Reshaping a minibinder against peptide deformylase

The surface that the binder covered on peptide deformylase from Candidatus Buchananbacteria was a mix of loops, short strands and helices, with hydrophobic side chains lying among exposed backbone groups and charged residues. All structures and binding effects described here were computed, and none were measured.

Target sequence: MVTALPLKIHPDPILHQTSRPLTAAEVTSPTIARLILDIEKTMKEHQGIGLAAVQVGQLVRLVLIATKDGSLALLNPAITSYSWKKETGEEGCLSIPNTYAQVKRSVRIKVKALDAKGKPLRFSAEGLFARVIQHEVDHTNGILITDRSKAVTTADQPANGRKR

Starting binder, 72 residues: EEEEDLLLLLFFVSLLLDDGEEVEVTRKDDDNTYTFKFSSSTIVTLFYDGNRVTLTIRSSNYTVTEEFRLKF

Folding the sequences together gives this model.
């Protein structure tokens, strides 16, 4: 049975904890398979495009990135290369409501992980995809956007027209 | 690159429209713009810039343009 899980919300101290790697047995276990589905449902219910397991109280290195057909699960993700070129961009976080931060990220990265079936994944990412992955991997290291940026705003105002 | 960003953005559009329909995607035309044609004849033109997404939604007799901020 798939069910949405409660989000952990800043300043919950769990969000600053380092998540542990999944063991080989865990990667292919029914427990982790169910967790992936529950995280996906949670992400969808909160209209997020990325979510890490720690944000639902599970201190394992597991992140989901939204896709058209569901989600891309990255188990034990590692960023193995960061481009020299970086861009600062605005990020929001499901665990920090009403808050946006200007965060500097590499424009391109290389990623190593396992998929939901335990199959090795190796790929390059760039643009928005790269930014989301870097954001979610930070969660697995207990790092929030408020830890990376001094330019933090609270969104007291509704989103409206494009900002320059 | 573009295809992964497209999948993220399509997920967001589908979720906002509460639409489980099949969608035909026109590739990025230029200036970070995508067109999604839904089976209901709804057409969404999406322009994105960082975490900000502008959707122009054309359905039946009206067109709506809204801006959203993506959450990670």
């Amino acid at each position: 049975m798939v069910t949405a899980l409660p989000l952990k919300i800043h300043p919950d101290p769990i969000l600053h904890q380092t998540s542990r790697p999944l063991t080989a047995a865990e990667v292919t276990s029914p427990t982790i398979a169910r967790l992936i589905l529950d995280i996906e449902k949670t992400m969808k219910e909160h209209q997020g495009i990325g979510l890490a397991a720690v944000q639902v109280g599970q201190l394992v290195r597991l992140v989901l990135i939204a896709t058209k057909d569901g989600s891309l699960a990255l188990l034990n993700p590692a960023i193995t290369s960061y481009s020299w070129k970086k861009e600062t961009g605005e990020e929001g976080c499901l665990s920090i409501p009403n808050t946006y931060a200007q965060v500097k990220r590499s424009v391109r990265i290389k990623v190593k992980a396992l998929d939901a079936k335990g199959k090795p994944l190796r790929f390059s990412a760039e643009g928005l995809f790269a930014r989301v992955i870097q954001h979610e991997v930070d969660h697995t290291n207990g790092i929030l956007i408020t830890d990376r940026s001094k330019a933090v705003t609270t969104a007291d105002q509704p989103a409206n027209g494009r900002k320059r | 690159e573009e295809e992964e960003d497209l999948l993220l953005l399509l997920f967001f559009v589908s979720l906002l429209l509460d639409d489980g329909e099949e969608v035909e995607v026109t590739r990025k035309d230029d200036d970070n713009t995508y067109t999604f044609k839904f089976s209901s004849s709804t057409i969404v033109t999406l322009f994105y810039d960082g975490n900000r997404v502008t959707l122009t939604i054309r359905s039946s007799n009206y067109t709506v343009t809204e801006e959203f901020r993506l959450k990670f």

The binder's first helix lay against target K44, Q47, I65 to K68, L128 and F129. Its R52 and R69 formed salt bridges with target E90. Its tail ran between the target loops carrying I49 and G92 and ended at F72, which rested against target I49, E91, L128, R131, V132 and H135. Each variant was built on the best design so far, called the working design, and every substitution refers to a binder residue.

Versus the starting design, the variant with L16->E, R52->N and F72->I was predicted to bind far worse. No reliable pose emerged, so its contacts were unknown. Asparagine could not reproduce R52's salt bridge with target E90, and isoleucine lacked F72's flat ring, but the loss could not be assigned to any one substitution.

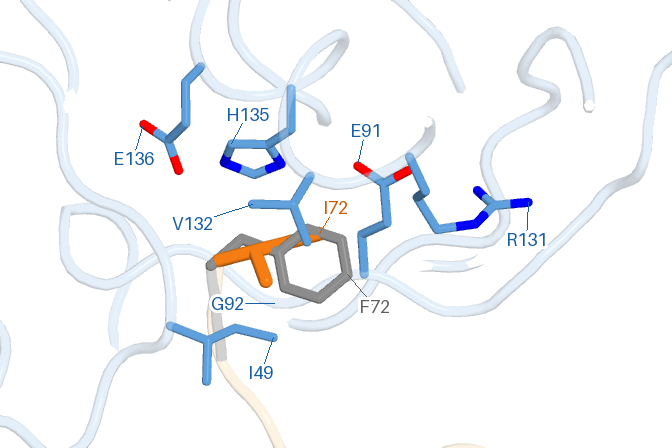
F72->I near target I49, G92, V132 and H135, with the old side chain in gray, the new one in orange and target residues in blue. Here and below, any dashes link polar atoms that lie close in one sampled model; only those that persist from model to model count as bonds in the text.

As for R52->Q, K71->T and F72->I, the prediction was looser binding, again with an uncertain pose. K71 had hydrogen-bonded through its backbone to target I49 and leaned on L94, which a short threonine might not reach. The variant also repeated the loss of charge at 52 and the isoleucine at 72, leaving several possible causes.

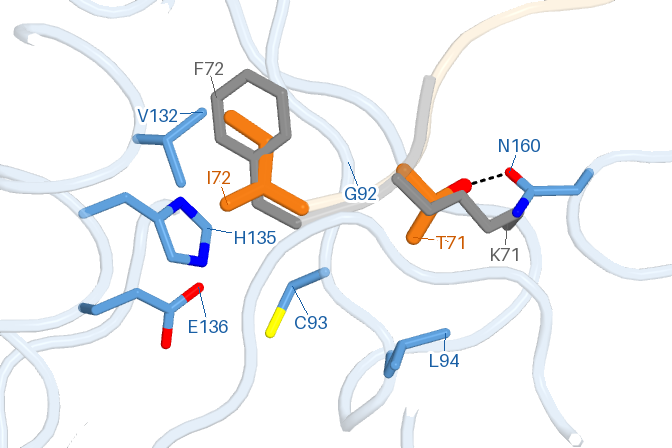
F72->I and K71->T near target G92, C93, L94 and H135.

Once R52->H, T54->Y and E67->S were in place, the binder was expected to bind more loosely, and it could not be placed with confidence. T54 had made no steady contact, and E67 had only grazed target G161. Suspicion therefore fell on position 52, since histidine is shorter than arginine and mostly neutral, a poor partner for target E90.

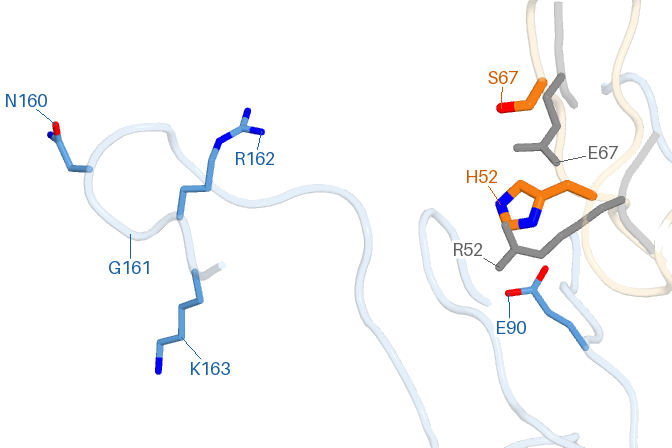
E67->S and R52->H with target E90, G161 and R162.

Versus the working design, still the original, E1->D, F11->R and F72->M were predicted to bind about equally well. Position 1 stayed marginal, while R11 kept target A66 and T67 but lost K44. M72 gave up target L128 and R131 and added a backbone hydrogen bond to H135. Small gains appeared elsewhere, but the variant was not kept.

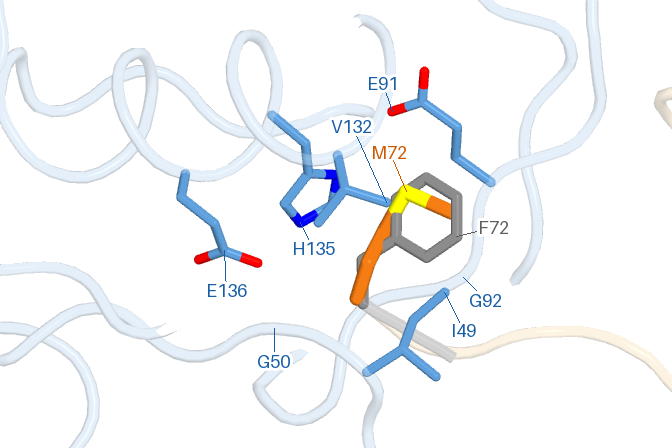
F72->M near target I49, E91, V132 and H135.

For L70->P alone, the computed result was looser binding, with no dependable pose. Leucine had lain against target I49. Proline has less reach and constrains the backbone, so it may have distorted the tail just before the hydrogen bonds made by binder residues 71 and 72.

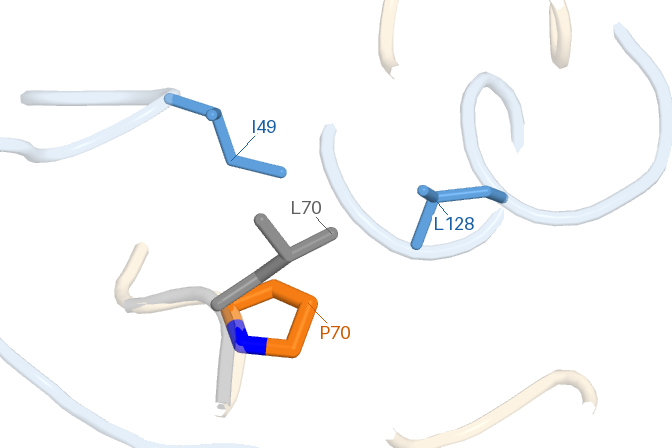
L70->P beside target I49 and L128.

With R69->G and F72->R installed, predicted binding was far weaker and the pose was unresolved. Glycine removed the side chain that had paired with target E90 and rested on Y100. Arginine brought a positive charge to a largely hydrophobic site beside target R131. Either could have been costly.

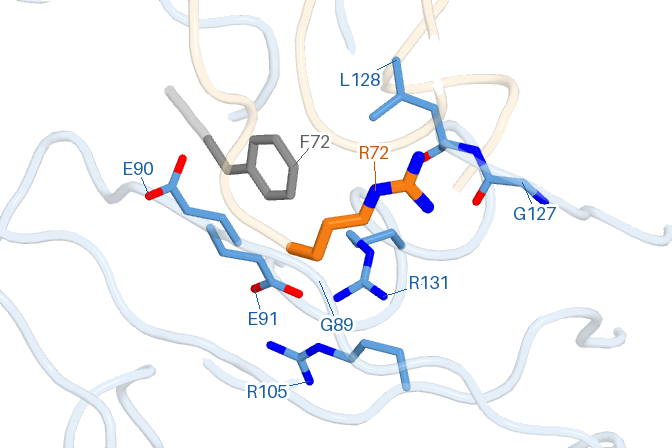
F72->R, laid onto the earlier design's pose, near target E91, L128 and R131.

Compared with the working design, L15->M with D19->G was predicted to bind better. M15 touched target K44 and Q47 just as leucine had, and position 19 made no steady contact before or after. The contacts did not explain the gain, though flexible methionine may have fitted more comfortably. This variant became the working design.

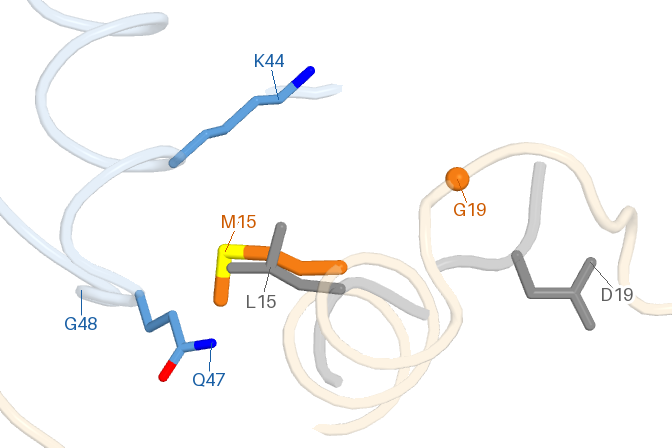
L15->M and D19->G, with target K44, Q47 and G48.

As for E1->S and F11->A, the model indicated tighter binding. Position 1 still only brushed target E126. F11 had spread over target M43, K44, A66, T67 and G70, whereas alanine touched just A66 and T67. Binder L7 gained a backbone hydrogen bond with target K68, and L8 traded target A66 for I49, suggesting that the smaller residue let the helix settle differently. Both substitutions were carried forward.

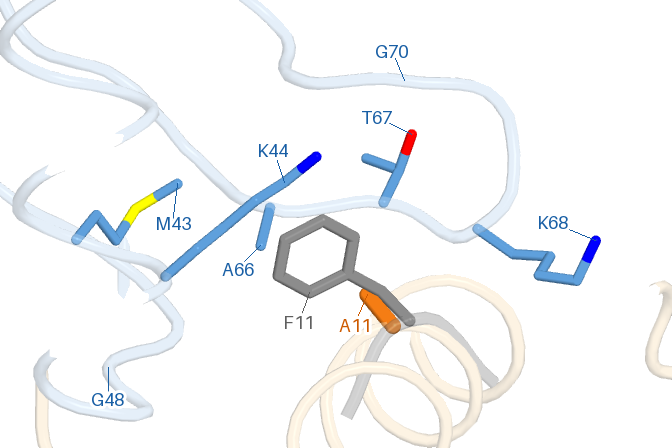
F11->A near target K44, A66, T67 and K68.

Once K71->I and F72->A were introduced, the binder was expected to bind about as before. I71 kept the backbone bond to target I49 and added G92 and C93 to its L94 contact. A72 lost most of the ring's packing but held backbone bonds to target G92 and L94. Gains at 71 may have offset losses at 72, and the working design stayed unchanged.

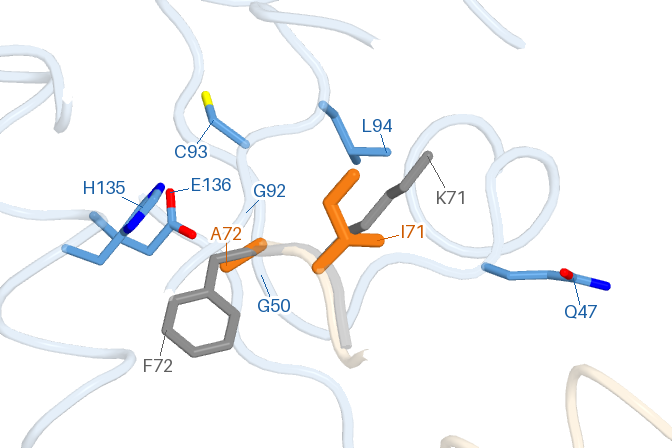
F72->A and K71->I near target G92, C93, L94 and H135.

Against the working design, F68->Y was predicted to bind better. Phenylalanine on this binder strand had made no steady contact, while tyrosine lightly touched target R162, K163 and R164. Its hydroxyl may have suited that polar tail, although such faint contacts were a thin explanation. Binder M15 also picked up target G48, and Y68 was kept.

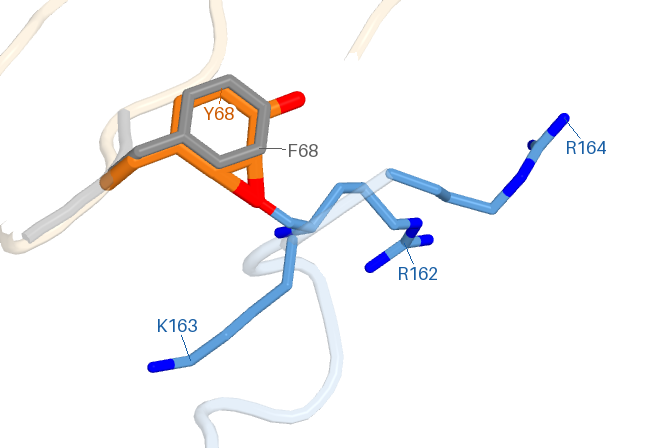
F68->Y beside target R162, K163 and R164.

In the case of L70->T, modelled binding was looser. Leucine had by then spanned target I49 and L128, but threonine reached only I49, and binder M15 lost target G48. Together with the proline result, this suggested that position 70 needed a sizeable hydrophobic side chain.

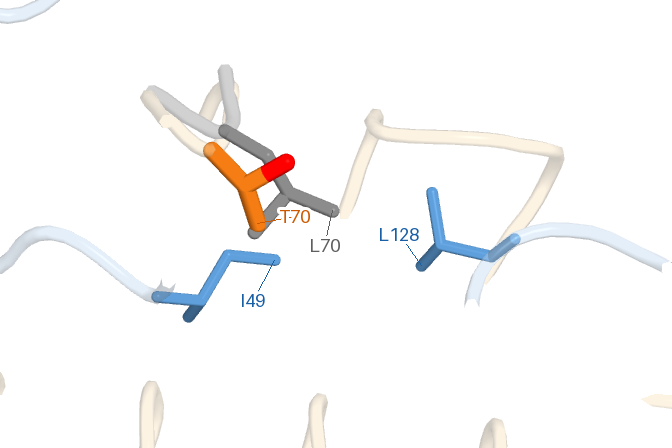
L70->T with target I49 and L128.

With M15->R and K71->Q in place, the binder was predicted to bind far more loosely. R15 hydrogen-bonded to the backbone of target G48 and G70 but lost methionine's packing on Q47 and G48. Q71 likewise added hydrogen bonds, to target C93 and Y100, while losing packing on G92 and Y100. The new bonds may not have repaid the cost of stripping water from polar groups, and R15 also put a positive charge beside target K44.

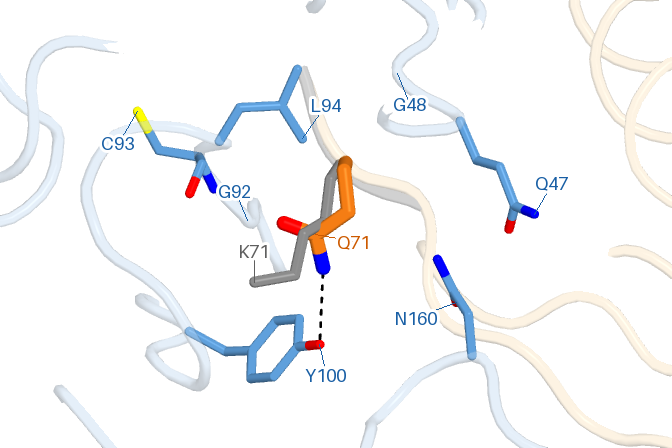
K71->Q near target G92, C93, L94 and Y100.

Versus the working design, L7->S with L8->I was expected to bind better. Serine kept the backbone pairing with target K68 and added another hydrogen bond to that residue's backbone, as a small hydroxyl side chain can. I8 retained target I65, L128 and F129 and exchanged V132 for I49. Although binder F72 lost its hold on target L94 and L128, the pair was carried forward.

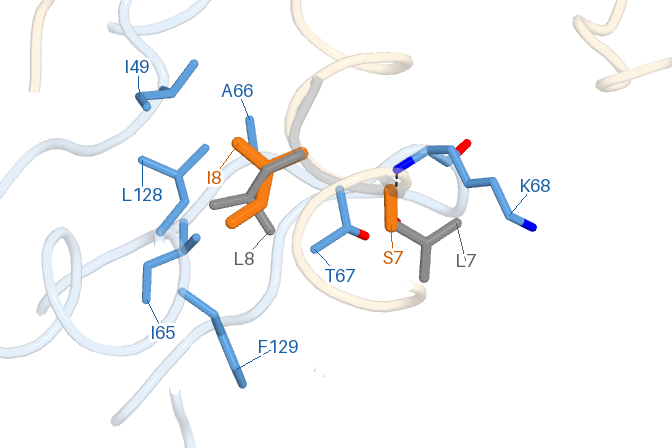
L8->I and L7->S near target I49, I65, K68, L128 and F129.

As for L55->I, the prediction was weaker binding. Neither residue made steady contact with the target, so the interface offered no explanation. The change in branching may have disturbed the binder's own packing.

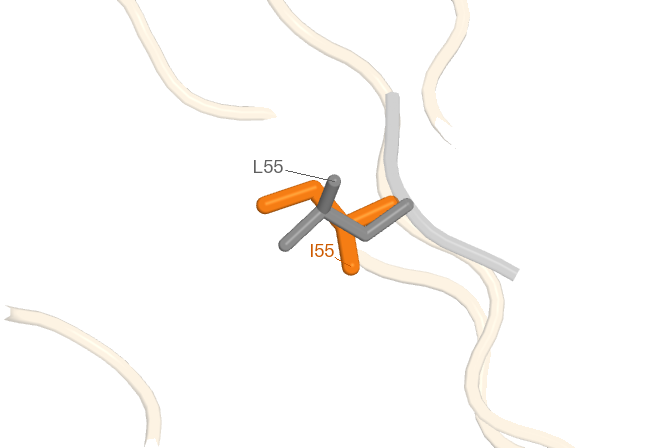
L55->I, with no target residue close enough to be drawn.

Once D18->G, E67->R and F72->M were made, computed binding was essentially unchanged. Position 18 remained off the interface, and R67 lost a faint contact with target K163. M72 gave up target R131 but gained backbone bonds to L94 and H135, apparently a fair exchange. The variant was set aside.

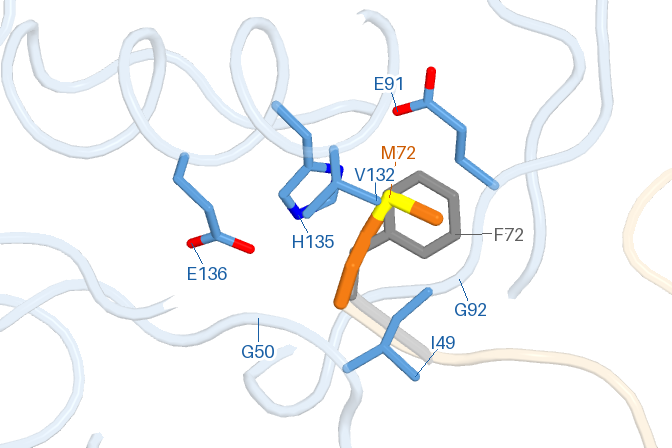
F72->M near target I49, G92, V132 and H135.

Relative to the working design, A11->Y with F72->I was predicted to bind far worse. Y11 added target I49 to A66 and T67, and I72 kept the ring's partners while adding a backbone bond to H135, so lost contacts were not the explanation. Tyrosine may have crowded the helix, or branched isoleucine may have fitted awkwardly, as every variant carrying it had fared poorly.

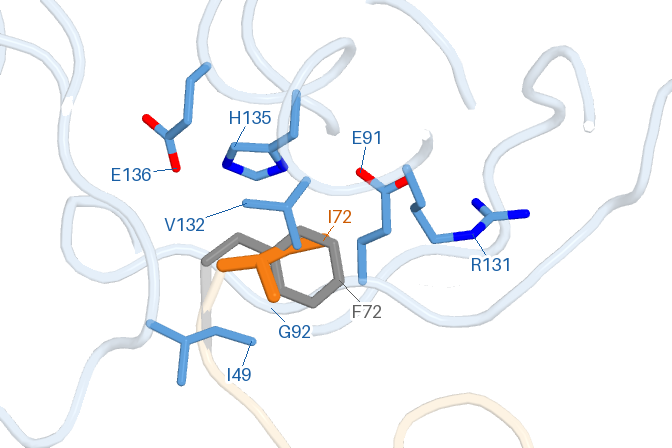
F72->I near target I49, R131, V132 and H135.

For M15->Q, E66->K and F72->M, the model gave about the same binding. Q15 kept target K44 and traded packing on Q47 for a hydrogen bond to the G48 backbone. Position 66 made no steady contact. M72 kept all of phenylalanine's partners and added the backbone bond to target H135, while binder N51 lost its hydrogen bond to target E90. Nothing was carried forward.

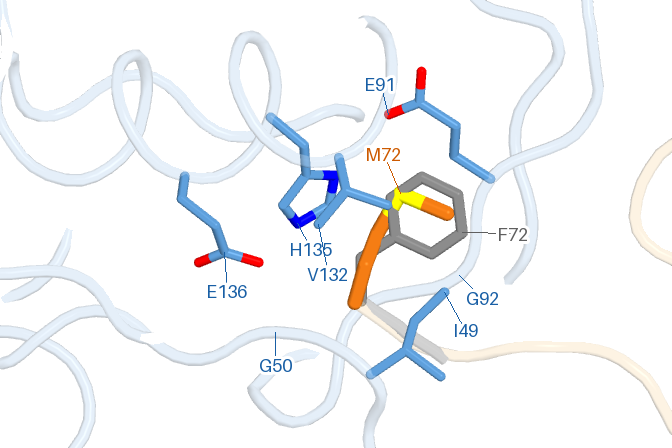
F72->M with target I49, E91, G92 and H135.

With L16->V, E66->K and F72->M in place, the binder was expected to bind more tightly. V16 sat against target Q47, which leucine had only skimmed. K66 and M72 behaved as in the previous variant, while binder K71 gained target G92 and C93 and L70 lost target L128. The two variants differed only at 15 and 16, pointing to V16, the retained M15, or both. All three substitutions were kept.

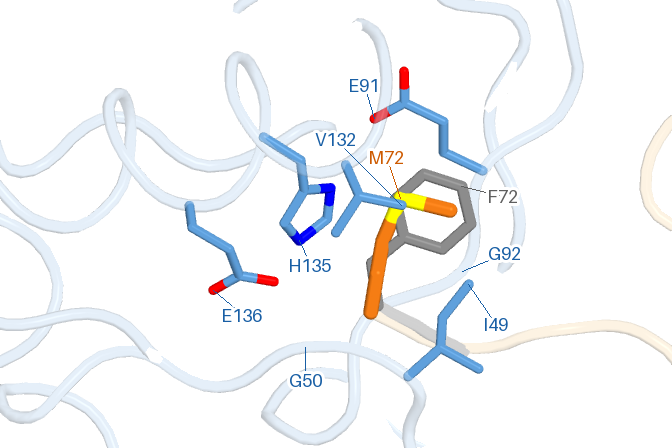
F72->M among target I49, E91, G92, V132 and H135.

This last variant was the best overall, with a confidently modelled interface and far better predicted binding than the start. It carried E1->S, L7->S, L8->I, F11->A, L15->M, L16->V, D19->G, E66->K, F68->Y and F72->M.

Final binder: SEEEDLSILLAFVSMVLDGGEEVEVTRKDDDNTYTFKFSSSTIVTLFYDGNRVTLTIRSSNYTVTKEYRLKM

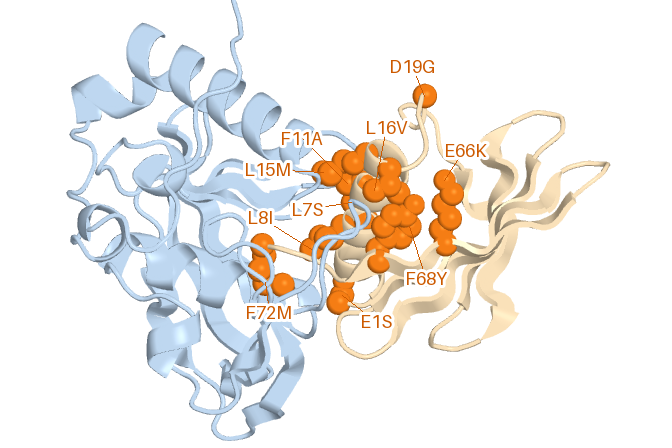
The final complex, with the target in pale blue, the binder in pale orange and side chains that differ from the start as orange spheres.

Along the binder's helix, the predictions favored hydrophobic residues at 8 and 9 against the target patch around L128, with D5 bonding to the backbone of target L128 and F129. They favored serine at 7 beside target K68, a small residue at 11, and methionine and valine at 15 and 16 over target Q47. Most of these preferences were inferred from combined substitutions.

On the strands and tail, the predictions favored arginines at 52 and 69 facing target E90, tyrosine at 68 and leucine at 70 against target I49. Positions 71 and 72 supplied backbone bonds to target I49 and G92, with methionine or phenylalanine at 72 filling the site by V132 and H135. The predictions argued against proline or threonine at 70 and isoleucine at 55. Less certainly, they argued against giving up either arginine, placing tyrosine at 11 or arginine at 15, and ending the chain with isoleucine or arginine.